Editing a nanobody against a STAS domain-containing protein from Amycolatopsis

The surface this nanobody covers is a mixed one: a strand with greasy and polar residues, the loop leading into it, and neighboring helices that add more greasy side chains and several charges. The target is a STAS domain-containing protein from an unclassified Amycolatopsis, and the sequence may be one domain of it. Nothing described here was made or tested in a laboratory; structures and binding effects alike are computed predictions.

The target sequence: MARSFKNIDTSGRSSLAVETRHPRPGQALVMVGGEVDLATAPRLADEVNALCRTPHHSVVVDLSGVNFLSVRGIAVLLSLQRHCREASTELSLIFSPAVRRILERLDSSEFFATSELLRPAPMRTGPSCRA

The starting nanobody: QVQLQESGGGLVQAGESLRLSCAASGGTSSIDTMGWFRQAPGKEREFVASIAKFFNASYAMDFVKGRFTISRDNSKNTLYLQMNSLKPEDTAVYYCAATIYFTVRMNRDLVDYWGQGTQVTVSS

Modelled complex:
Amino acid sequence: MARSFKNIDTSGRSSLAVETRHPRPGQALVMVGGEVDLATAPRLADEVNALCRTPHHSVVVDLSGVNFLSVRGIAVLLSLQRHCREASTELSLIFSPAVRRILERLDSSEFFATSELLRPAPMRTGPSCRA
Amino acid sequence: QVQLQESGGGLVQAGESLRLSCAASGGTSSIDTMGWFRQAPGKEREFVASIAKFFNASYAMDFVKGRFTISRDNSKNTLYLQMNSLKPEDTAVYYCAATIYFTVRMNRDLVDYWGQGTQVTVSS
Repeated sequence: MARSFKNIDTSGRSSLAVETRHPRPGQALVMVGGEVDLATAPRLADEVNALCRTPHHSVVVDLSGVNFLSVRGIAVLLSLQRHCREASTELSLIFSPAVRRILERLDSSEFFATSELLRPAPMRTGPSCRA
Repeated sequence: QVQLQESGGGLVQAGESLRLSCAASGGTSSIDTMGWFRQAPGKEREFVASIAKFFNASYAMDFVKGRFTISRDNSKNTLYLQMNSLKPEDTAVYYCAATIYFTVRMNRDLVDYWGQGTQVTVSS
């Protein structure tokens, strides 16, 4: 592969790189690197939404290159998880050590159970990964 | 190194309930998602239900939705499957499965660890 990541942000403060590959029909691999913070989370959301417009049987999101994940970034992942569940799409996420540590810290504070930022909106009918 | 041990299987009548347990031991800190598969005689092992460590994410296939409930006690590293309103077509060996990946619907090819299985037989 000539290019592994797409740099989305303006440098200096944070950067996000995202590359989507389709190793097999019906499968998507999204490779993510850098920081998912307030400035970059909307770009990740755009990439995820674009992915969901094409039907897939499985999606793997590789976050092993992610060194920071904000609450806004977690909300994007929760939205993806919900959409894949509705569409019966297999979703797998690979967490970096940094991301896993963040999620473990939040889980021990019961953040996922009580955070209004992570509550899903009332669901609309139909799979989220339809075009 | 990670070891999964199922229990709770047996013979029951149609309409009755069973609760399966799977105790995980060994290096379990890396495991994100646990789940249940089943295999009827002459058929391939099929996914039944899963529950991830994070995001309160659980999933069950439509053929068991509303009848089976998956749950997990992280302090005991134990996975449960409550099986209600059992039918003869639920007869199978049930396998506990674990993977290092967060996943919504567990893919058989992504499973890192399997249990030995526990027989569930539902007579009509």

Residues are numbered sequentially along each chain. On the target, the strand runs from Glu90 to Phe95, and Ser88 and Thr89 lie in the loop before it. The helices contribute Ile74, Leu77, Leu78, Gln81, Arg85, Arg100, Leu103, Glu104, Asp107, Phe112 and Ala113. The starting nanobody has no reliably modelled placement on this surface, so its contacts cannot be read at first. Each round compares a variant with the current lead, which at the outset is the starting nanobody.

The first round makes two edits, p.Phe54Leu in CDR2 and p.Ile100Asn in CDR3. What the old residues touch is unknown. The pair is predicted to be deleterious, and the lead stays. The variant has no dependable placement either, so contacts cannot explain the result or separate the edits.

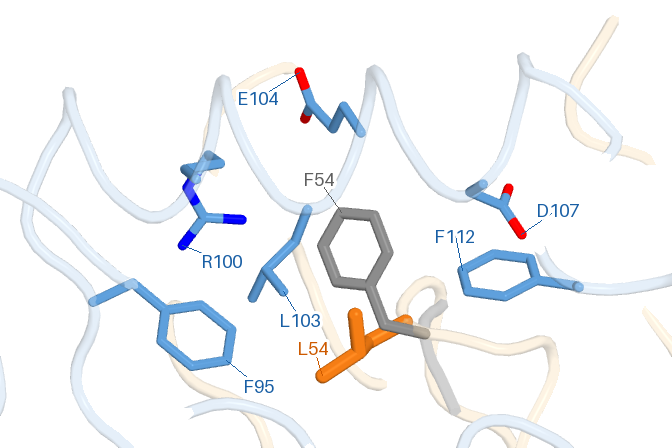
Binder edit p.Phe54Leu, with the old side chain gray, the new one orange, and target residues Phe95, Arg100, Leu103, Glu104, Asp107 and Phe112 blue. The close-ups each come from a single predicted structure, whose polar contacts are dashed; the text goes by what most predictions agree on, which may be fewer bonds.

The next edit is p.Phe102Ile, in CDR3, where the contacts of Phe102 are again unknown. The variant is expected to be a weaker binder, and the lead is unchanged. Both residues are greasy, but isoleucine lacks an aromatic ring, which may be what is missed. No trustworthy pose is available to check this.

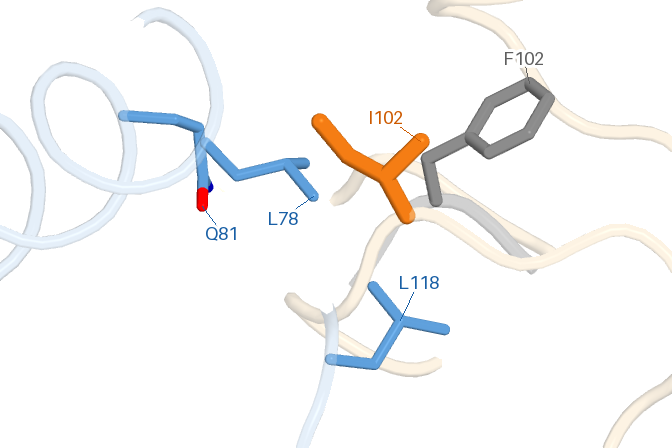
Binder edit p.Phe102Ile, the old binder laid onto the new pose, near target residues Leu78, Gln81 and Leu118.

In CDR2, p.Tyr59Gly removes a whole aromatic side chain whose contacts are not yet known. The edit is predicted to be neutral, so the lead is kept. With neither version confidently placed, this says little about what position 59 does in a settled interface.

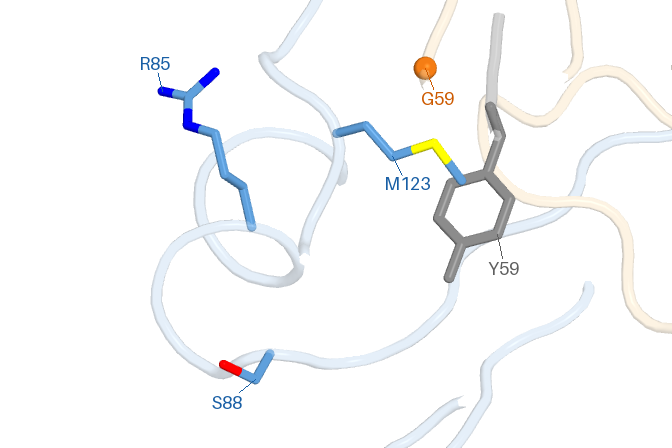
Binder edit p.Tyr59Gly, near target residues Arg85, Ser88 and Met123.

Position 59 changes again in p.Tyr59Asp, now together with p.Ser30Tyr in CDR1. The old contacts are still unresolved. This pair, too, is predicted to be neutral, and the lead remains. The placement is still uncertain, so the contacts offer no explanation.

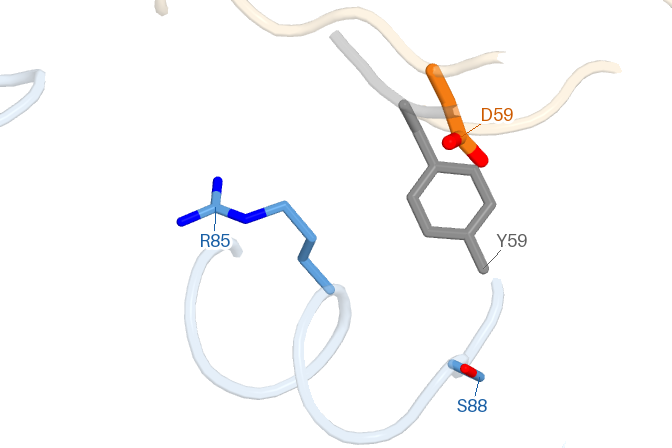
Binder edit p.Tyr59Asp, near target residues Arg85 and Ser88.

The following round returns to CDR3 with p.Phe102Trp, exchanging one aromatic residue of unknown contacts for a larger one. It is expected to be a far stronger binder and becomes the current lead. The pose now settles: Trp102 packs against the target's Gln81, Leu93 and Phe95, while its backbone hydrogen-bonds with that of Leu93. The broad aromatic side chain probably suits this greasy stretch of strand.

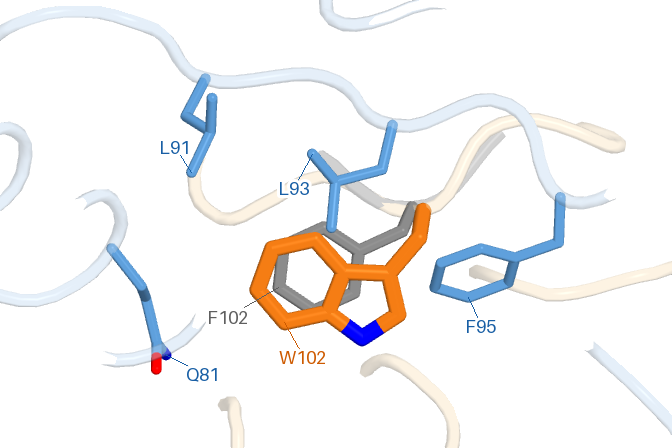
Binder edit p.Phe102Trp, near target residues Gln81, Leu91, Leu93 and Phe95.

Now p.Ser29Leu in CDR1 is paired with p.Phe55Tyr in CDR2. In the lead, Ser29 only grazes the target's Arg100, whereas Phe55 packs against Ile74, Leu78, Leu103 and Phe112. The pair is predicted to be strongly deleterious and is dropped. Leu29 touches no more than Ser29 did; Tyr55 keeps Leu78 and Phe112 and meets Leu118, but loses Ile74 and Leu103. The added hydroxyl may sit poorly among greasy residues, though the edits were not separated.

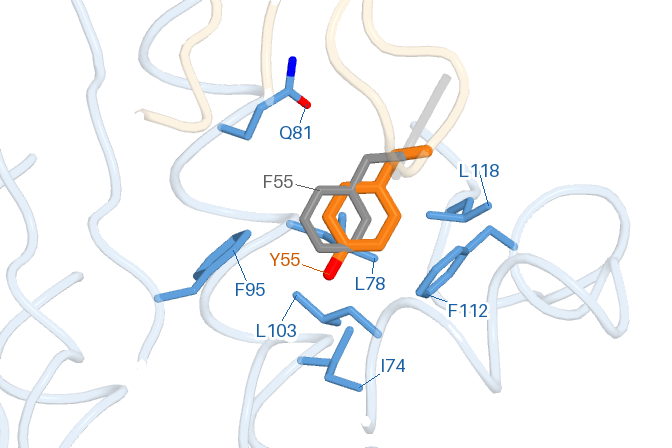
Binder edit p.Phe55Tyr, near target residues Ile74, Leu78, Gln81, Phe95, Leu103, Phe112 and Leu118.

Another pair joins p.Ser30Asp in CDR1 to p.Asn107Tyr in CDR3. Ser30 lies loosely near the target's Arg100, and the binder's Asn107 hydrogen-bonds to Glu90. This variant is expected to be a much weaker binder, and the lead holds. Its placement is no longer reliable, so no new contacts can be read. Tyrosine is much bulkier than asparagine, which may contribute, but either edit could be responsible.

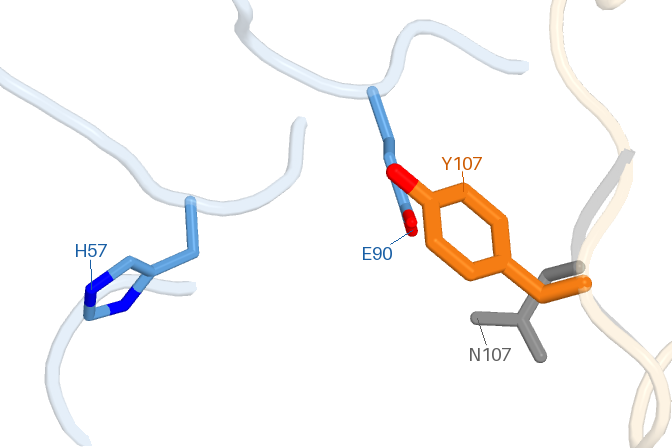
Binder edit p.Asn107Tyr, the variant laid onto the earlier design's pose, near target residues His57 and Glu90.

Next come p.Ser58Thr in CDR2 and p.Arg105Lys in CDR3. Ser58 has no lasting contact, and Arg105 only brushes Glu90. Together the edits are predicted to be beneficial, and the variant takes over as lead. Lys105 hydrogen-bonds to the backbone of the target's Ser88 and packs against Glu90; Thr58 lightly meets Gln81 and Arg85. Phe55 also gains Leu77, Leu93 and Phe95, while Tyr101 loses Ile94 and Trp102 loses Gln81. Arginine was already positive, so the closer contacts, rather than charge alone, may matter, but the edits share the credit.

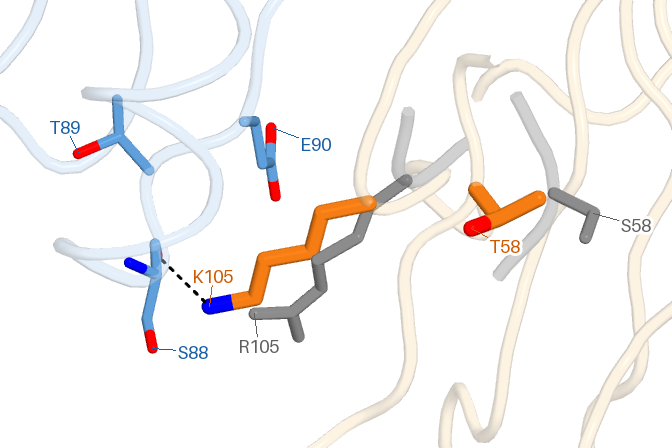
Binder edits p.Arg105Lys and p.Ser58Thr, near target residues Ser88, Thr89 and Glu90.

In CDR3, p.Val104Ile adds one carbon to a residue whose backbone hydrogen-bonds with that of the target's Leu91. The prediction is neutral, and the lead does not change. Ile104 keeps the backbone bond and packs against Cys84, Arg85 and Leu91. The extra greasy contact is apparently not enough to improve the result by itself.

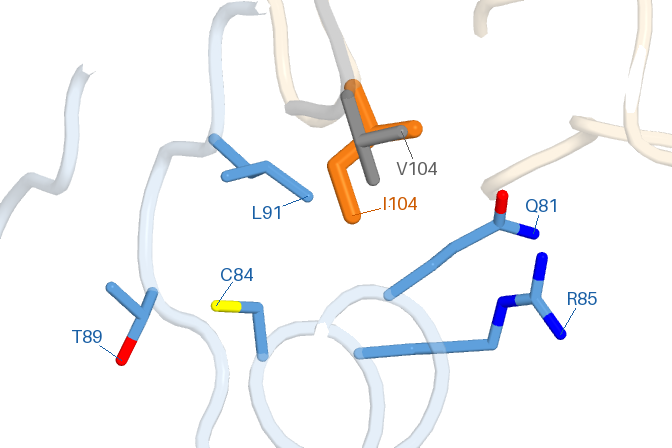
Binder edit p.Val104Ile, near target residues Gln81, Cys84, Arg85, Thr89 and Leu91.

The same p.Val104Ile is then tried with p.Thr33Ser in CDR1. Thr33 has no steady contact, and Val104 has the backbone bond just described. The pair is expected to be a stronger binder and becomes the lead. Ile104 retains its bond and packs against Leu91, Lys105 now packs against Ser88, and Asn107 against Glu90. Since p.Val104Ile alone was neutral, the gain appears only alongside Ser33. Ser33 itself touches nothing steadily, so the contacts do not show how it helps.

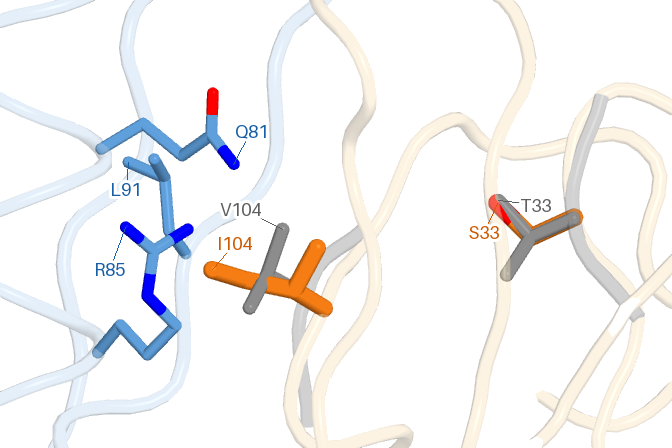
Binder edits p.Val104Ile and p.Thr33Ser, near target residues Gln81, Arg85 and Leu91.

Two polar contacts are altered by p.Tyr59Asn and p.Thr103Asp. Tyr59 packs against the target's Arg85 and Ser88 and hydrogen-bonds to Ser88; Thr103 hydrogen-bonds to the backbone of Leu91 and to Ser92, and packs against Ser92. The result is predicted to be severely deleterious, leaving the lead in place. Asn59 has no lasting contact, and Asp103 merely skims Ser92. Phe55 loses Ile74 and Ile104 its backbone bond with Leu91. Asp32 now packs against Phe95, Lys53 moves away from the like-charged Arg100, and Lys105 forms a salt bridge with Glu90, but these changes seemingly do not compensate. Asparagine's smaller size may explain part of the loss.

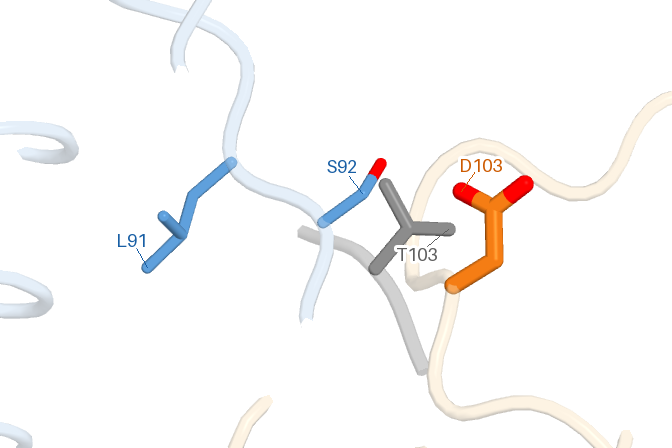
Binder edit p.Thr103Asp, near target residues Leu91 and Ser92.

Two CDR3 residues change in p.Trp102Ile and p.Lys105Glu. Trp102 packs against the target's Leu91, Ser92, Leu93 and Phe95 and shares a backbone bond with Leu93; Lys105 hydrogen-bonds to the backbone of Ser88 and packs against Ser88 and Glu90. The variant is expected to be a far weaker binder, and the lead survives. No dependable pose remains. Losing the aromatic ring and bringing a negative charge toward Glu90 are both plausible causes, not separable here.

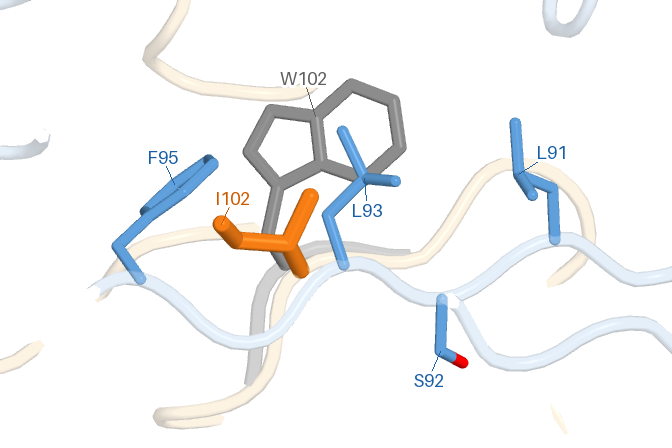
Binder edit p.Trp102Ile, the variant laid onto the earlier design's pose, near target residues Leu91, Ser92, Leu93 and Phe95.

Lightly engaged positions change in p.Thr58Trp and p.Leu110Pro. Thr58 grazes the target's Gln81 and Arg85, and Leu110 grazes Ser92. This pair is predicted to be highly deleterious, so it is not carried forward. The placement becomes unreliable, and the contacts cannot say why. Tryptophan's much greater bulk may be one cause, but the proline edit came with it.

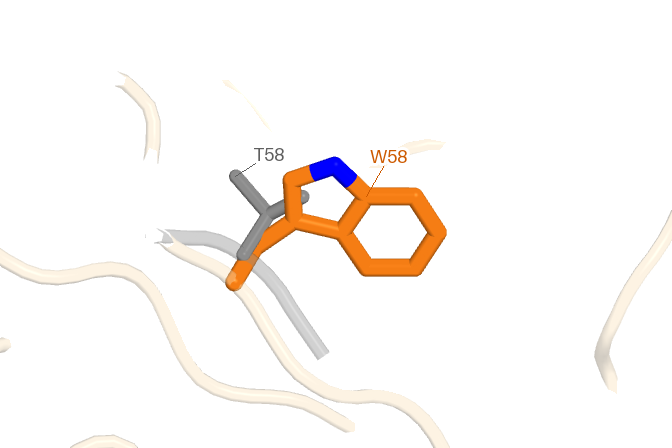
Binder edit p.Thr58Trp, the variant laid onto the earlier design's pose, with no target residue close enough to be drawn.

Then p.Tyr59Lys is combined with p.Asn107Ser. Tyr59 packs against the target's Arg85 and Ser88 and hydrogen-bonds to Ser88; Asn107 hydrogen-bonds to and packs against Glu90. The prediction is deleterious, and the lead stays. Lys59 keeps the old contacts and adds a hydrogen bond to the backbone of Arg85, while Ser107 keeps only its hydrogen bond. Ala57 gains packing against Gln81. A positive lysine beside Arg85 may be unfavorable, despite the added bond.

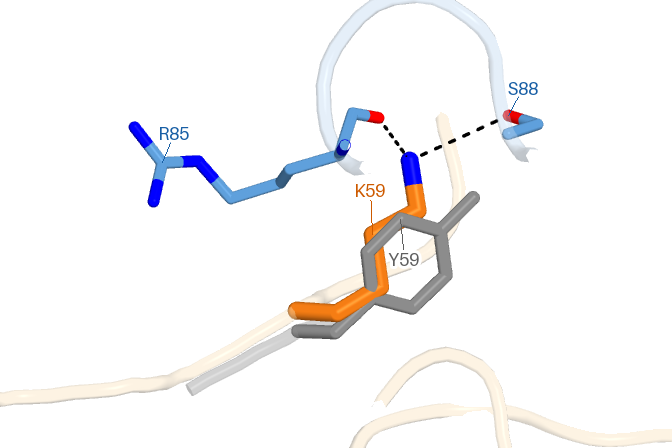
Binder edit p.Tyr59Lys, near target residues Arg85 and Ser88.

The serine edit returns as p.Asn107Ser beside p.Phe54Gln. Phe54 packs against the target's Phe95, Leu103, Glu104, Asp107 and Phe112, and the binder's Asn107 contacts Glu90 as before. This combination is expected to be a weaker binder and is set aside. Gln54 retains only Leu103, whereas Ser107 keeps both its hydrogen bond and its packing. Phe55 gains packing and a backbone hydrogen bond to the target's Asp107 but loses Ile74, Leu78 and Leu93; Tyr101 gains Ser92. Polar glutamine is probably a poor replacement among greasy neighbors.

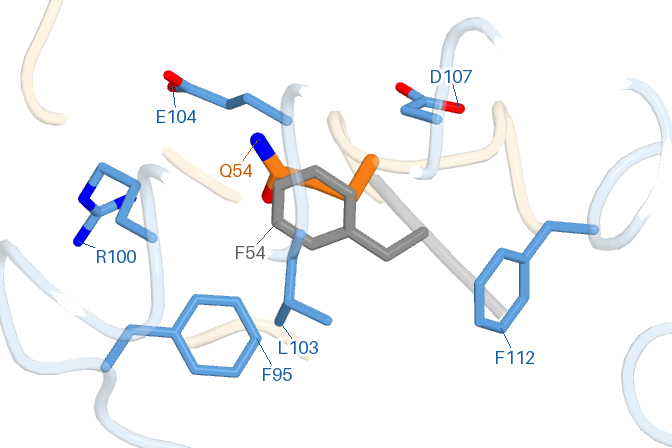
Binder edit p.Phe54Gln, near target residues Phe95, Arg100, Leu103, Glu104, Asp107 and Phe112.

Both p.Phe55Val and p.Tyr59Leu fall in CDR2. Phe55 packs against the target's Ile74, Leu77, Leu78, Leu93, Phe95, Leu103 and Phe112, and Tyr59 keeps its contacts with Arg85 and Ser88. The pair is predicted to be strongly deleterious, and the lead is retained. Val55 reaches only Leu78 and Phe112, and Leu59 barely meets Arg85, though Ile104 gains Gln81. Valine is likely too small to cover this surface, with the loss of Tyr59 a possible second cause.

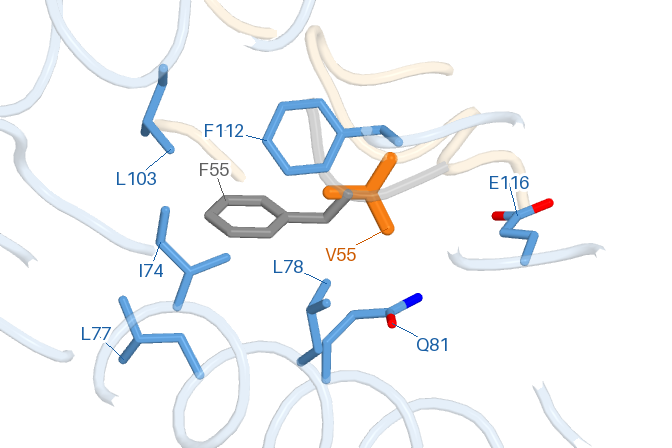
Binder edit p.Phe55Val, near target residues Ile74, Leu77, Leu78, Gln81, Leu103, Phe112 and Glu116.

In CDR3, p.Ile100Ser and p.Tyr101Leu alter neighbors that have no steady target contact. Together they are predicted to be beneficial and form the new lead. Leu101 packs against the target's Ser92, while Ser100 still touches nothing lasting. That single new contact may help, but it does not fully account for the gain or divide it between the edits.

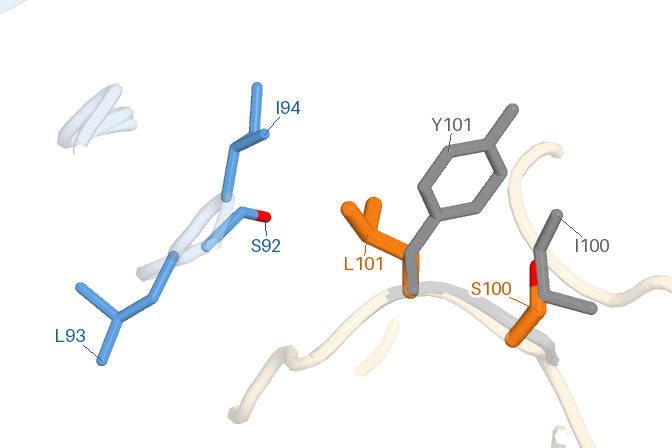
Binder edits p.Tyr101Leu and p.Ile100Ser, near target residues Ser92, Leu93 and Ile94.

A single edit, p.Thr103Val, tests the threonine that hydrogen-bonds to the backbone of the target's Leu91 and to Ser92, and packs against Ser92. It is expected to be a weaker binder, and the lead is kept. Val103 still packs against Ser92, but both hydrogen bonds are gone. Leu101 also loses Ser92, Lys105 loses Ser88, and Asn107 loses its packing against Glu90. Valine is close to threonine in size but has no hydroxyl, so the missing polar group is the likely cause.

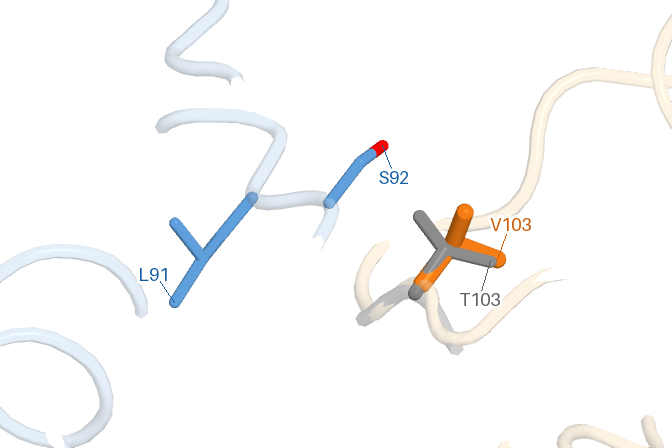
Binder edit p.Thr103Val, near target residues Leu91 and Ser92.

The best design overall is therefore the one carrying Ser100 and Leu101, together with the earlier Ser33, Thr58, Trp102, Ile104 and Lys105. It is predicted to bind far more strongly than the starting nanobody, with a confidently modelled interface.

The final nanobody: QVQLQESGGGLVQAGESLRLSCAASGGTSSIDSMGWFRQAPGKEREFVASIAKFFNATYAMDFVKGRFTISRDNSKNTLYLQMNSLKPEDTAVYYCAATSLWTIKMNRDLVDYWGQGTQVTVSS

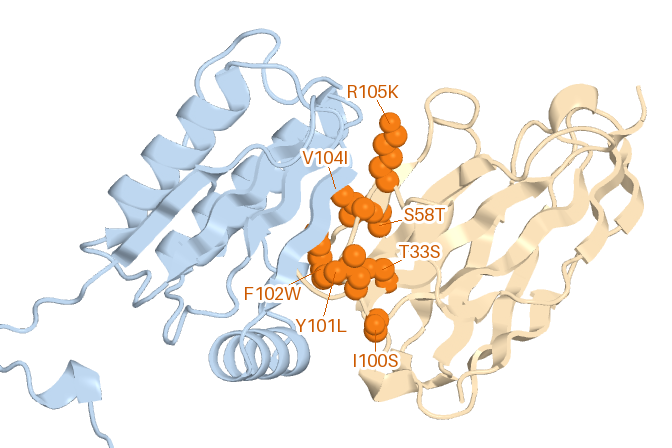
The whole final complex, with the target pale blue, the binder pale orange, and side chains that differ from the start shown as orange spheres.

For this target, the predictions favor aromatic, greasy side chains at binder positions 54, 55 and 102. Phe54 and Phe55 cover the greasy helix residues and Phe95, while Trp102 lies along the strand. The case is clearest at 102, where single edits favor tryptophan over phenylalanine and phenylalanine over isoleucine. At 54 and 55, smaller or more polar replacements all fare worse, but always with a second edit.

Beside that greasy core, position 103 favors a hydroxyl: threonine outperforms valine in a direct comparison. Position 105 appears to suit lysine, close to Glu90 and Ser88, and a negative charge there is best avoided. Tyr59 looks worth keeping once the pose is settled, although its early replacements were neutral and its later ones never came alone. Asn107 makes useful polar contact with Glu90; tyrosine and serine there both accompanied losses, again in pairs. Ile104 adds greasy contact but does not help alone.

Some contacts remain untested by any edit: Asp32 forms a salt bridge with the target's Arg100, Lys53 pairs with Glu104 despite lying near Arg100, and Asn56 hydrogen-bonds to the backbone of Phe112. Overall, the predictions favor keeping the aromatic core, matching the polar edge around it, and avoiding both shrunken side chains in the core and great bulk at lightly engaged positions such as 58.